Student: How can an antibody grip a surface where exposed leucine and phenylalanine side chains lie among charged and polar loops? That is the problem posed by this site on the PpiC domain of the foldase PrsA from Clostridium botulinum.

The target sequence is: PNTMNVSHILVKTEDEAKKVKKRLDAKEDFAKVAKEVSQDGSKDKGGLLGDISYSDSNLDPTFLKAAIALKEGAISNPVHTQFGYHIIKINS

The starting antibody Fv is: VH: QVQLVQSGAEVKKPGASVKVSCKAFGYTFTDYNIHWVRQAPGQGLEWVGWIGPNFDPTRYAQKFQGRVTMTRDTSISTAYMELSRLRSDDTAVYYCARQEYLTITGLDSWGQGTMVTVSS VL: DIQMTQSPSSVSASVGDRVTIACQASQYISNYLNWYQQRPGKAPQLLIYKASSLQSGVPSRFSGSGSGTDFTLTINSLQPEDFATYYCQQNYNLPWTFGGGTKLEIK

Here is the predicted structure of the unmutated complex.
């Protein structure tokens, strides 16, 4: 497949992102955590961004590189972009 | 059609504040960041800052830190920029412009600009 | 902050001419370079993004090239509506910064 289905949680600081990661490692529901703490519009969809091409040349390359590096079902460590700190999940 | 419509021109005295509005039409407001860019008369373009597609996060150029506040009201698809403690060198046209969230593309739609004149 | 230097600051040309405008970044910015056109009294309009990608609706006589630190906007066969000021802008790091502009004037 040429795409991955991606969710993320955006927070302002690295410390907040680390706390999010700890909650997710403790098996809290990703969508619930996103609705509680995420700072972007995807929060209302439980953090869902949708299908993203592995070769999307318009997407932030730091975000894309981090997403590509994840296996299905995996959740990233904090990823820093000009938008803030992301915790990224590959759904499929 | 995509359109950003800004509030009208303002004349202010030094020390006052100004709040400029930018209402969006023709697209999903929450899919885009809103940037503010100013242009002093006869001068080039200067980035002031941006606000994310939800009301946070917000980033400002360092020279405006502490004097500028950017907000948005998603219920009416409107972004705001408030600049305080105005000085004569804040006289400029202030533009709002949009950028698709999470991308590295440019500012693909701009408001018509709002002239802010600061004079004694 | 990343400094963007445009050259020349102004250029005089005739309809039908080919014009090249240079933009140099003070540090590596990959291809995160956009070009804008601003006609007198109007808001800027996006022409080129990601150094060489033509924005929808922009005539093919406009082209962009470069990566890293050195970038070029080329306008082939100038038209009367192309007499405007052109700005480059980096979106590699915050704050976003613009070049000083190049004013293209009729000869």

Tutor: It has to cover greasy groups while leaving polar ones with water or a hydrogen-bond partner. All structures and outcomes here come from computed models of the interface, not from measurements. Numbering is sequential along each chain. Antibody residues are marked heavy or light, and unmarked ones are the target's. Each variant is compared with the best design so far, the reference.

Student: What does heavy L102V do?

Tutor: Heavy Leu102, in CDR-H3, lies against the target's Leu49, Phe63 and Phe83, with a backbone hydrogen bond to Asp60. Predicted binding is about the same, so the reference stays. Valine keeps that bond and touches Leu49 and Leu59, which may make up for its shorter reach.

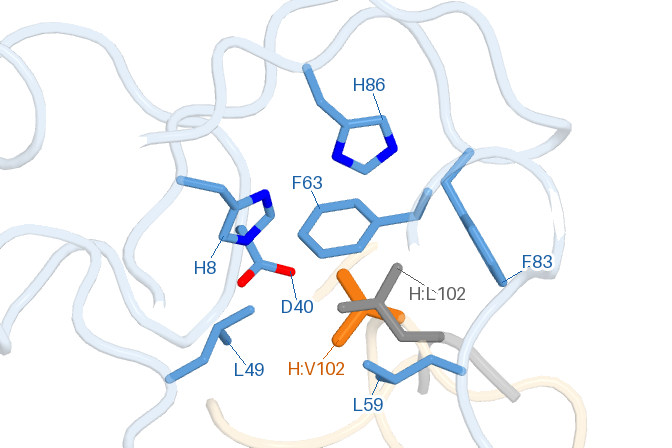
Heavy L102V, with the old side chain gray, the new one orange and target residues including Leu49, Leu59 and Phe83 blue. Here and below, any dashes link polar atoms that lie close in one sampled model; the text counts only contacts that most of the models share.

Student: And heavy I104N, in the same loop?

Tutor: The isoleucine rests on Asp60 and Pro61 and bonds to the backbone of Asn58. The predicted effect is neutral, and the edit is dropped. Asparagine retains the Pro61 contact and the backbone bond, which probably depends little on the side chain.

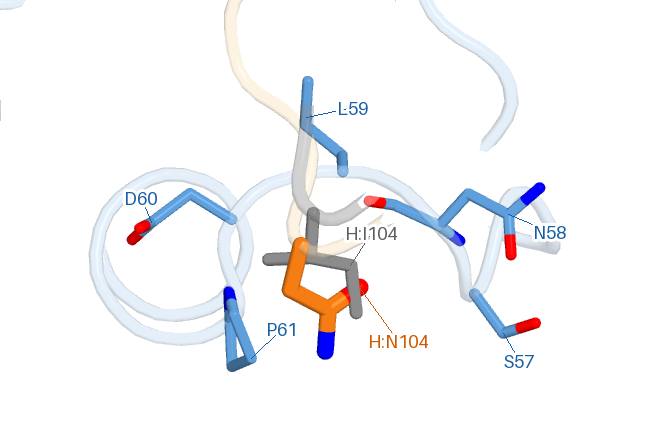
Heavy I104N beside target Asn58, Asp60 and Pro61.

Student: What about heavy N54G/P57F?

Tutor: In CDR-H2, heavy Asn54 touches Asp40 and heavy Pro57 touches Leu10. The modelled interaction gets stronger, making this the reference. Phenylalanine reaches Lys12, Gln39 and Phe83, while glycine only grazes Asp40 and Gly41. The ring may bury more surface and glycine may ease the loop's fit, but their contributions cannot be separated here.

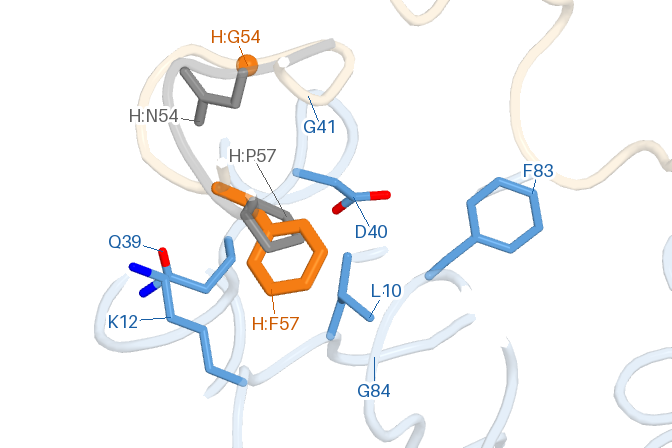
Heavy N54G/P57F with target Lys12, Gln39, Asp40 and Phe83.

Student: How does heavy Y101N fare?

Tutor: This CDR-H3 tyrosine contacts His8, Leu10, Asp40 and Phe83, and hydrogen-bonds to Asp40. Expected binding hardly moves, and tyrosine stays. Asparagine keeps only the Asp40 bond; new contacts elsewhere, including heavy Phe55 with Ser38 and Gly41, may offset the missing ring.

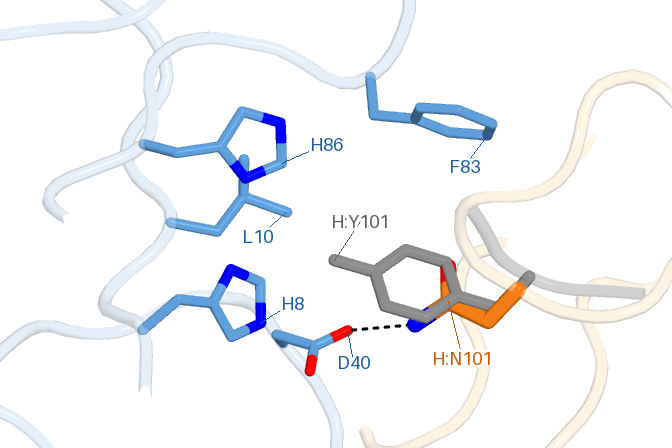
Heavy Y101N among target His8, Leu10, Asp40 and Phe83.

Student: What happens with heavy N33V?

Tutor: Heavy Asn33, in CDR-H1, just brushes Phe83. The edit is predicted to boost binding and is carried forward. Valine settles against that ring, and heavy Ile104 gains contact with Pro61. A small nonpolar side chain plausibly suits the aromatic surface better than an amide does.

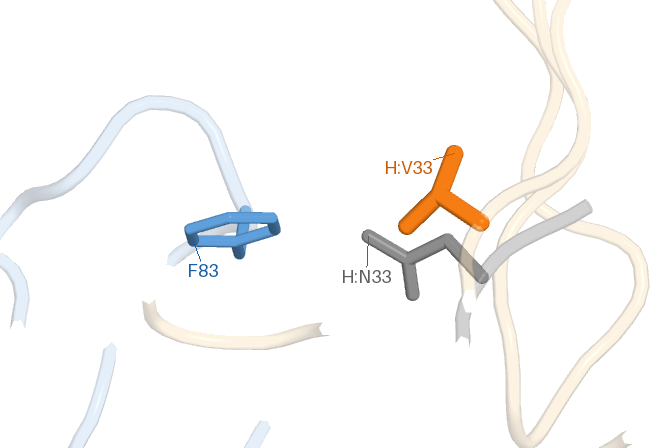
Heavy N33V next to target Phe83.

Student: And heavy F55G?

Tutor: This CDR-H2 phenylalanine leans on Lys12 and Gln39, with a backbone bond to Gln39. The modelled interaction is essentially unchanged, so the reference holds. Glycine keeps the backbone bond, suggesting that the ring adds little overall.

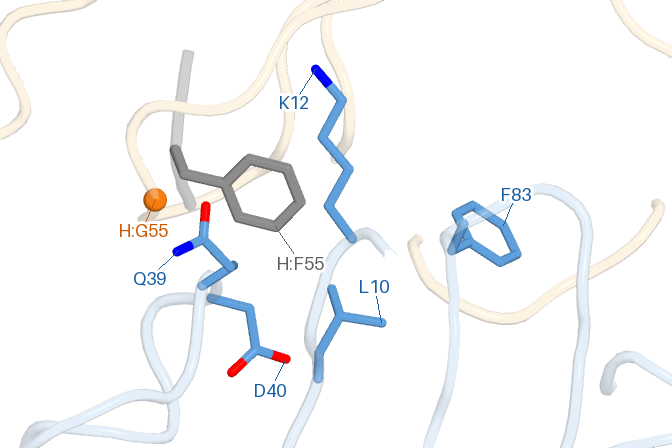
Heavy F55G near target Lys12 and Gln39.

Student: What does light W96S do?

Tutor: Light Trp96, in CDR-L3, hydrogen-bonds to Gln82. This variant is expected to be a weaker binder and is set aside. Serine makes no lasting target contact. It can form hydrogen bonds too, but is probably too short to reach where the indole does.

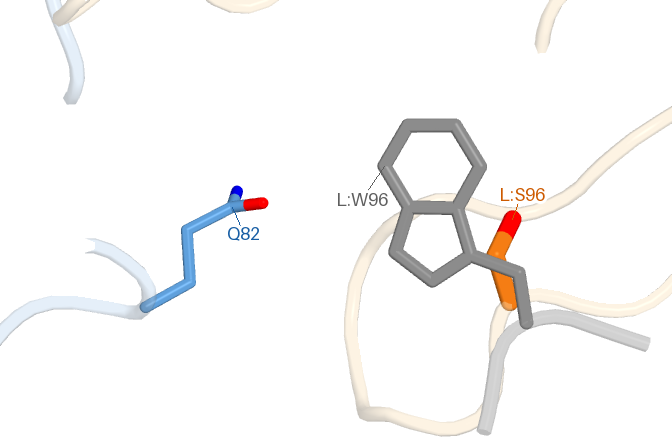
Light W96S with target Gln82.

Student: What about heavy F57W?

Tutor: In the current reference, heavy Phe57 lies against Lys12. Predicted binding stays level, and phenylalanine is retained. Tryptophan touches Lys12 and Gly84, so there seems to be room for a larger ring but no reward for it.

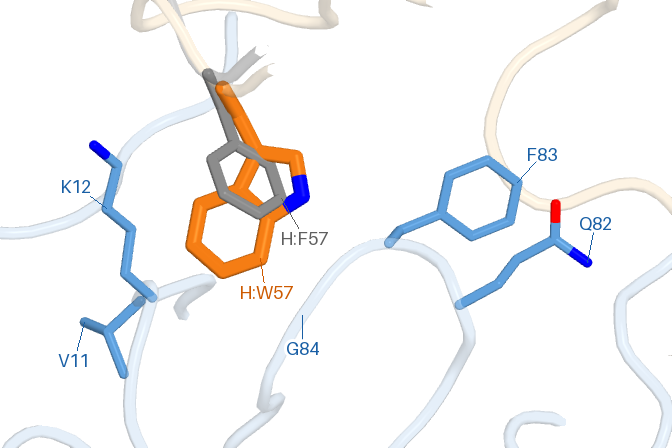
Heavy F57W beside target Lys12 and Gly84.

Student: And heavy I104M?

Tutor: The isoleucine sits over Asp60 and Pro61, its backbone bonded to Asn58. There is no clear predicted effect, and the reference stands. Methionine loses Pro61 but keeps Asp60 and the bond. As with asparagine, the backbone appears to matter more than the side chain.

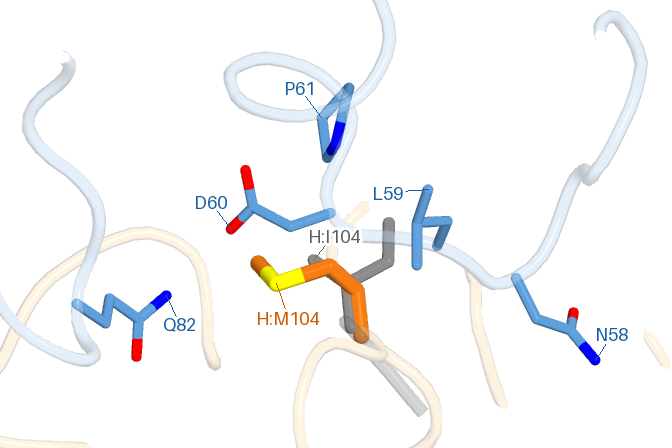
Heavy I104M with target Asn58, Asp60 and Pro61.

Student: How does light Y32R compare?

Tutor: Light Tyr32, in CDR-L1, rests against Pro61. The variant is expected to bind about as well and is not adopted. Arginine also meets Pro61, perhaps using its hydrocarbon stretch in place of the ring, and gains no salt bridge.

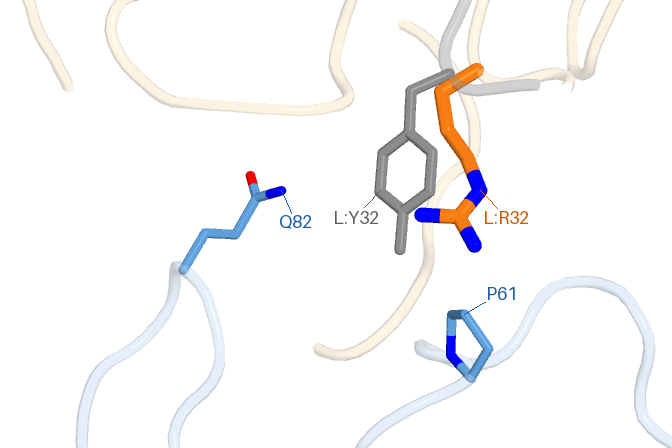
Light Y32R near target Pro61 and Gln82.

Student: What about heavy F55G/light N91D?

Tutor: Heavy Phe55 touches Lys12 and Gln39, while light Asn91, in CDR-L3, skims Gln82. The predicted effect is neutral, and neither edit is kept. The aspartate bonds to Gln82 through its backbone, whereas the glycine loses steady contact with the target. Gains and losses may cancel.

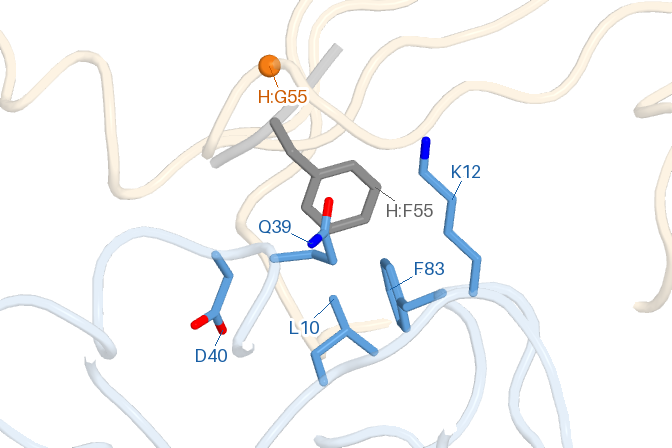
Heavy F55G with target Lys12, Gln39 and Asp40.

Student: And heavy F55L/light Y32H?

Tutor: The phenylalanine lies along Lys12 and Gln39, and the tyrosine against Pro61. Together the edits are predicted to strengthen binding, and both enter the reference. Histidine still meets Pro61, leucine has no steady partner, and the backbone of heavy Asp56 gains a bond to Lys12. That bond also appears in variants that bring no improvement, so the contacts don't readily explain this one.

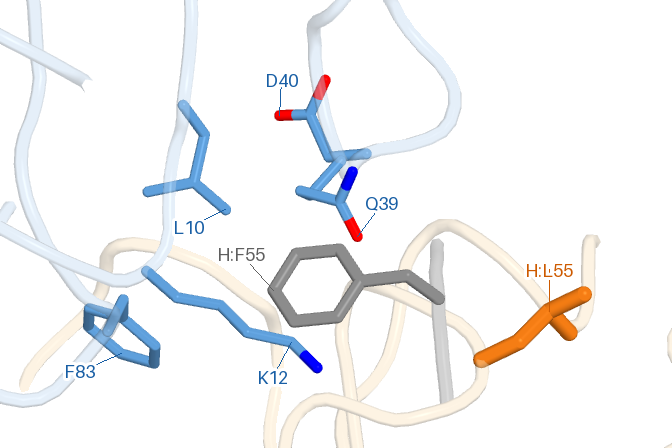
Heavy F55L near target Lys12 and Gln39.

Student: What does heavy D56G/light H32Y do?

Tutor: Heavy Asp56, in CDR-H2, holds Lys12 by a salt bridge and a backbone hydrogen bond, and light His32 touches Pro61. The modelled interaction probably gets weaker, so the reference remains. Tyrosine keeps the Pro61 contact, but glycine lets go of Lys12. Losing the charge pair is a plausible cause, though the light edit could contribute.

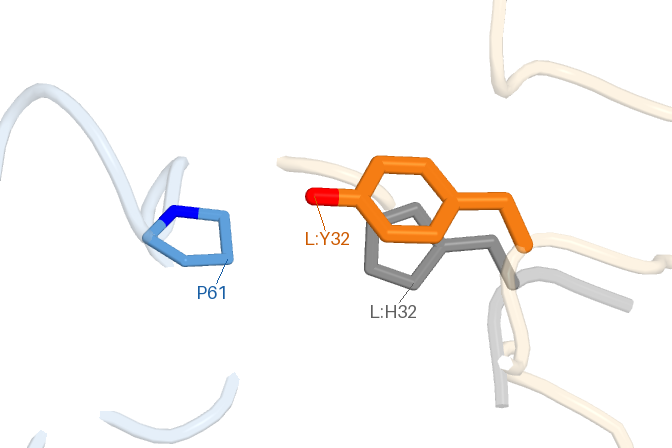
Light H32Y beside target Pro61.

Student: How about heavy F57Y/Q99Y?

Tutor: Heavy Phe57 contacts Lys12, Phe83 and Gly84, and heavy Gln99, in CDR-H3, contacts Phe83. The predicted effect is strongly negative, and both edits are discarded. Both tyrosines touch Phe83, and heavy Tyr57 bonds to its backbone, yet heavy Val33 loses Phe83 and heavy Gly54 loses a backbone bond to Gln39. Crowding around Phe83 is possible, but neither edit can be blamed alone.

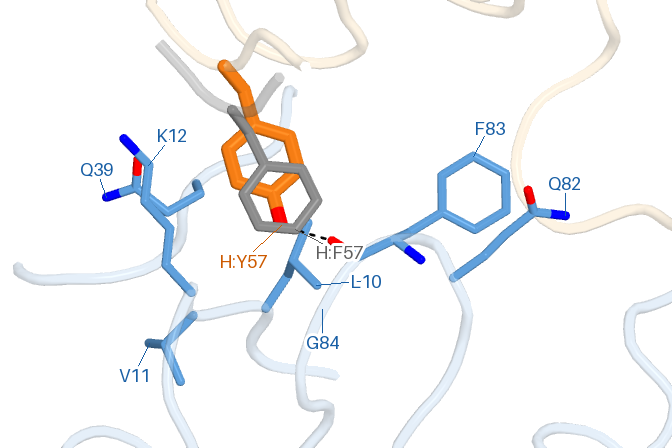
Heavy F57Y among target Leu10, Lys12, Gln39 and Phe83.

Student: What happens with heavy G52I?

Tutor: This CDR-H2 glycine has no stable contact with the target. The variant is expected to be a stronger binder and becomes the reference. Isoleucine only grazes Leu10 and Asp40, while heavy Pro53 loses its contacts with them. It may fill a gap or reshape the loop; the contacts alone leave the gain unexplained.

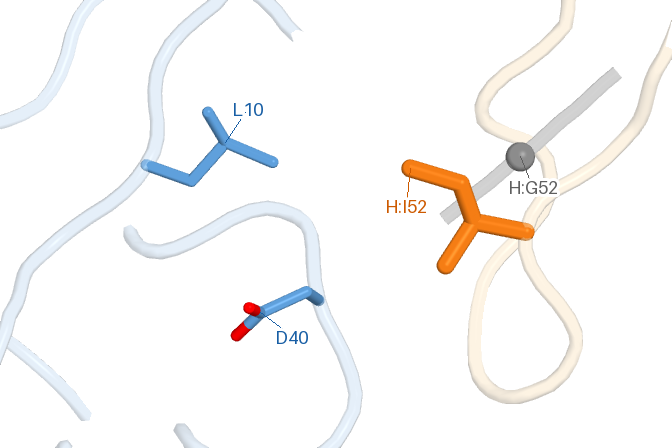
Heavy G52I near target Leu10 and Asp40.

Student: And heavy T103N?

Tutor: Heavy Thr103, in CDR-H3, sits against Asn58. The edit is predicted to diminish binding sharply, so threonine stays. Asparagine still touches Asn58, but hydrogen bonds from heavy Tyr101 to Asp40 and from light Lys50 to Ser57 disappear. Threonine's branched shape may help hold the loop in position.

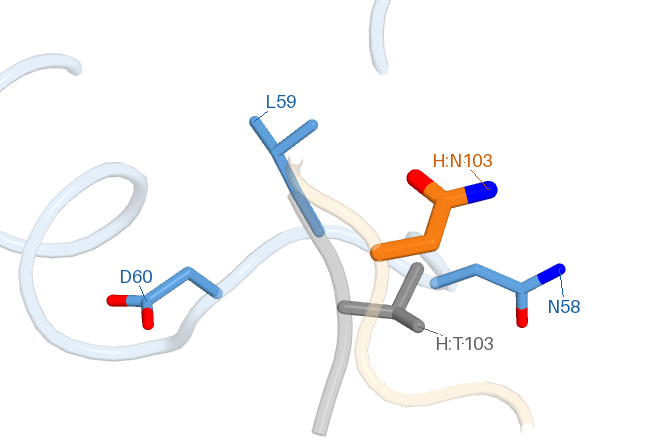
Heavy T103N beside target Asn58, Leu59 and Asp60.

Student: What about heavy L55G?

Tutor: Heavy Leu55 now touches Gln39 and Asp40. The predicted effect is positive, and glycine joins the reference. It makes no steady contact itself, but heavy Pro53 gains a backbone bond to Gly41. Glycine here was neutral against phenylalanine earlier, so its flexibility may pay off only in the altered setting, which includes heavy Ile52.

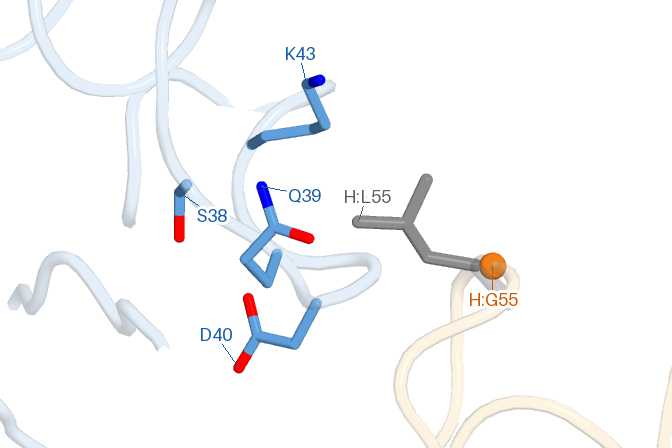
Heavy L55G with target Gln39 and Asp40.

Student: How does heavy V33W fare?

Tutor: In this reference the valine is only in glancing contact with Phe83. The edit is predicted to weaken binding and is left out. Tryptophan reaches Leu10 and Phe83 and bonds to Asp40, but heavy Pro53 loses its Gly41 bond, heavy Phe57 loses Leu10 and heavy Trp50 loses Gln82. Its bulk seems to displace its neighbours.

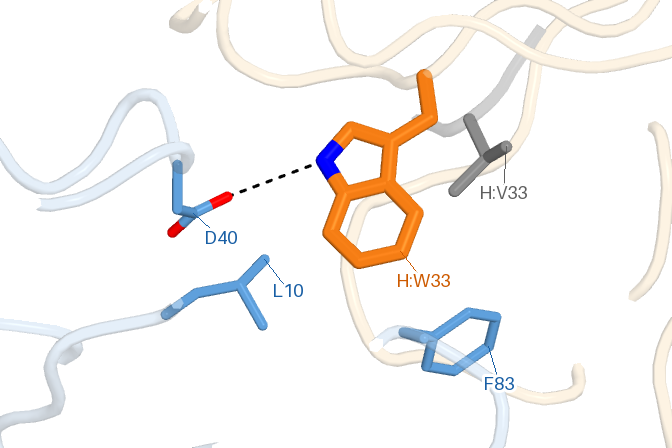
Heavy V33W among target Leu10, Asp40 and Phe83.

Student: And heavy G54S?

Tutor: The glycine lightly brushes Asp40 and Gly41. With serine the modelled interaction gets weaker, so the reference is unchanged. Serine contacts both residues and bonds to the Gly41 backbone, while heavy Pro53 loses its own bond there and heavy Leu102 loses Phe83. Even a small side chain may disturb the loop's fit.

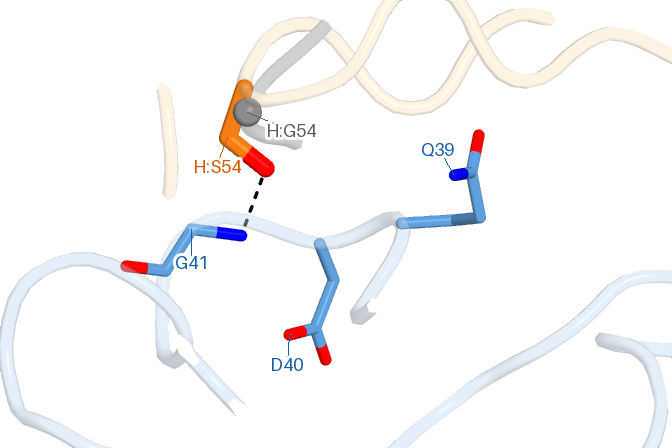
Heavy G54S beside target Gln39, Asp40 and Gly41.

Student: Which design comes out best overall?

Tutor: The one carrying heavy N33V/G52I/N54G/F55G/P57F and light Y32H. It is expected to be a far stronger binder than the start, and its interface is predicted with confidence.

Its sequence is: VH: QVQLVQSGAEVKKPGASVKVSCKAFGYTFTDYVIHWVRQAPGQGLEWVGWIIPGGDFTRYAQKFQGRVTMTRDTSISTAYMELSRLRSDDTAVYYCARQEYLTITGLDSWGQGTMVTVSS VL: DIQMTQSPSSVSASVGDRVTIACQASQYISNHLNWYQQRPGKAPQLLIYKASSLQSGVPSRFSGSGSGTDFTLTINSLQPEDFATYYCQQNYNLPWTFGGGTKLEIK

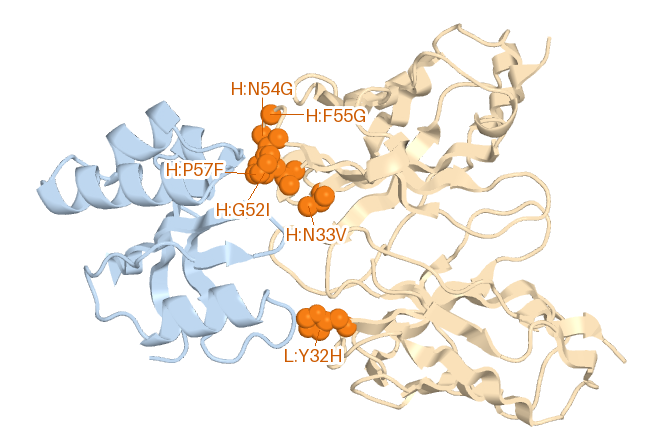
The whole final complex, with the target pale blue, the binder pale orange and side chains that differ from the start as orange spheres.

Student: So what does this target want from a binder?

Tutor: The predictions favor nonpolar and aromatic side chains around the target's Phe83, supplied by heavy Trp50, Ile52, Phe57, Tyr101 and Leu102, with a compact valine at heavy position 33. Around that patch they favor hydrogen-bond partners: heavy Tyr101 for Asp40, light Trp96 for Gln82, and light Lys50 for Ser57 and Asn58. Backbone bonds join heavy Pro53 to Gly41, heavy Leu102 to Asp60 and heavy Ile104 to Asn58. They also favor threonine at heavy 103, glycines at heavy 54 and 55 in the final loop, and probably aspartate at heavy 56, while heavy 104 and light 32 accept varied side chains.

They argue against shortening light Trp96 to serine, putting asparagine at heavy 103 or serine at heavy 54, and crowding Phe83 with tryptophan at heavy 33 or paired tyrosines at heavy 57 and 99. In these models, a residue's new contacts have to be weighed against those its neighbours lose.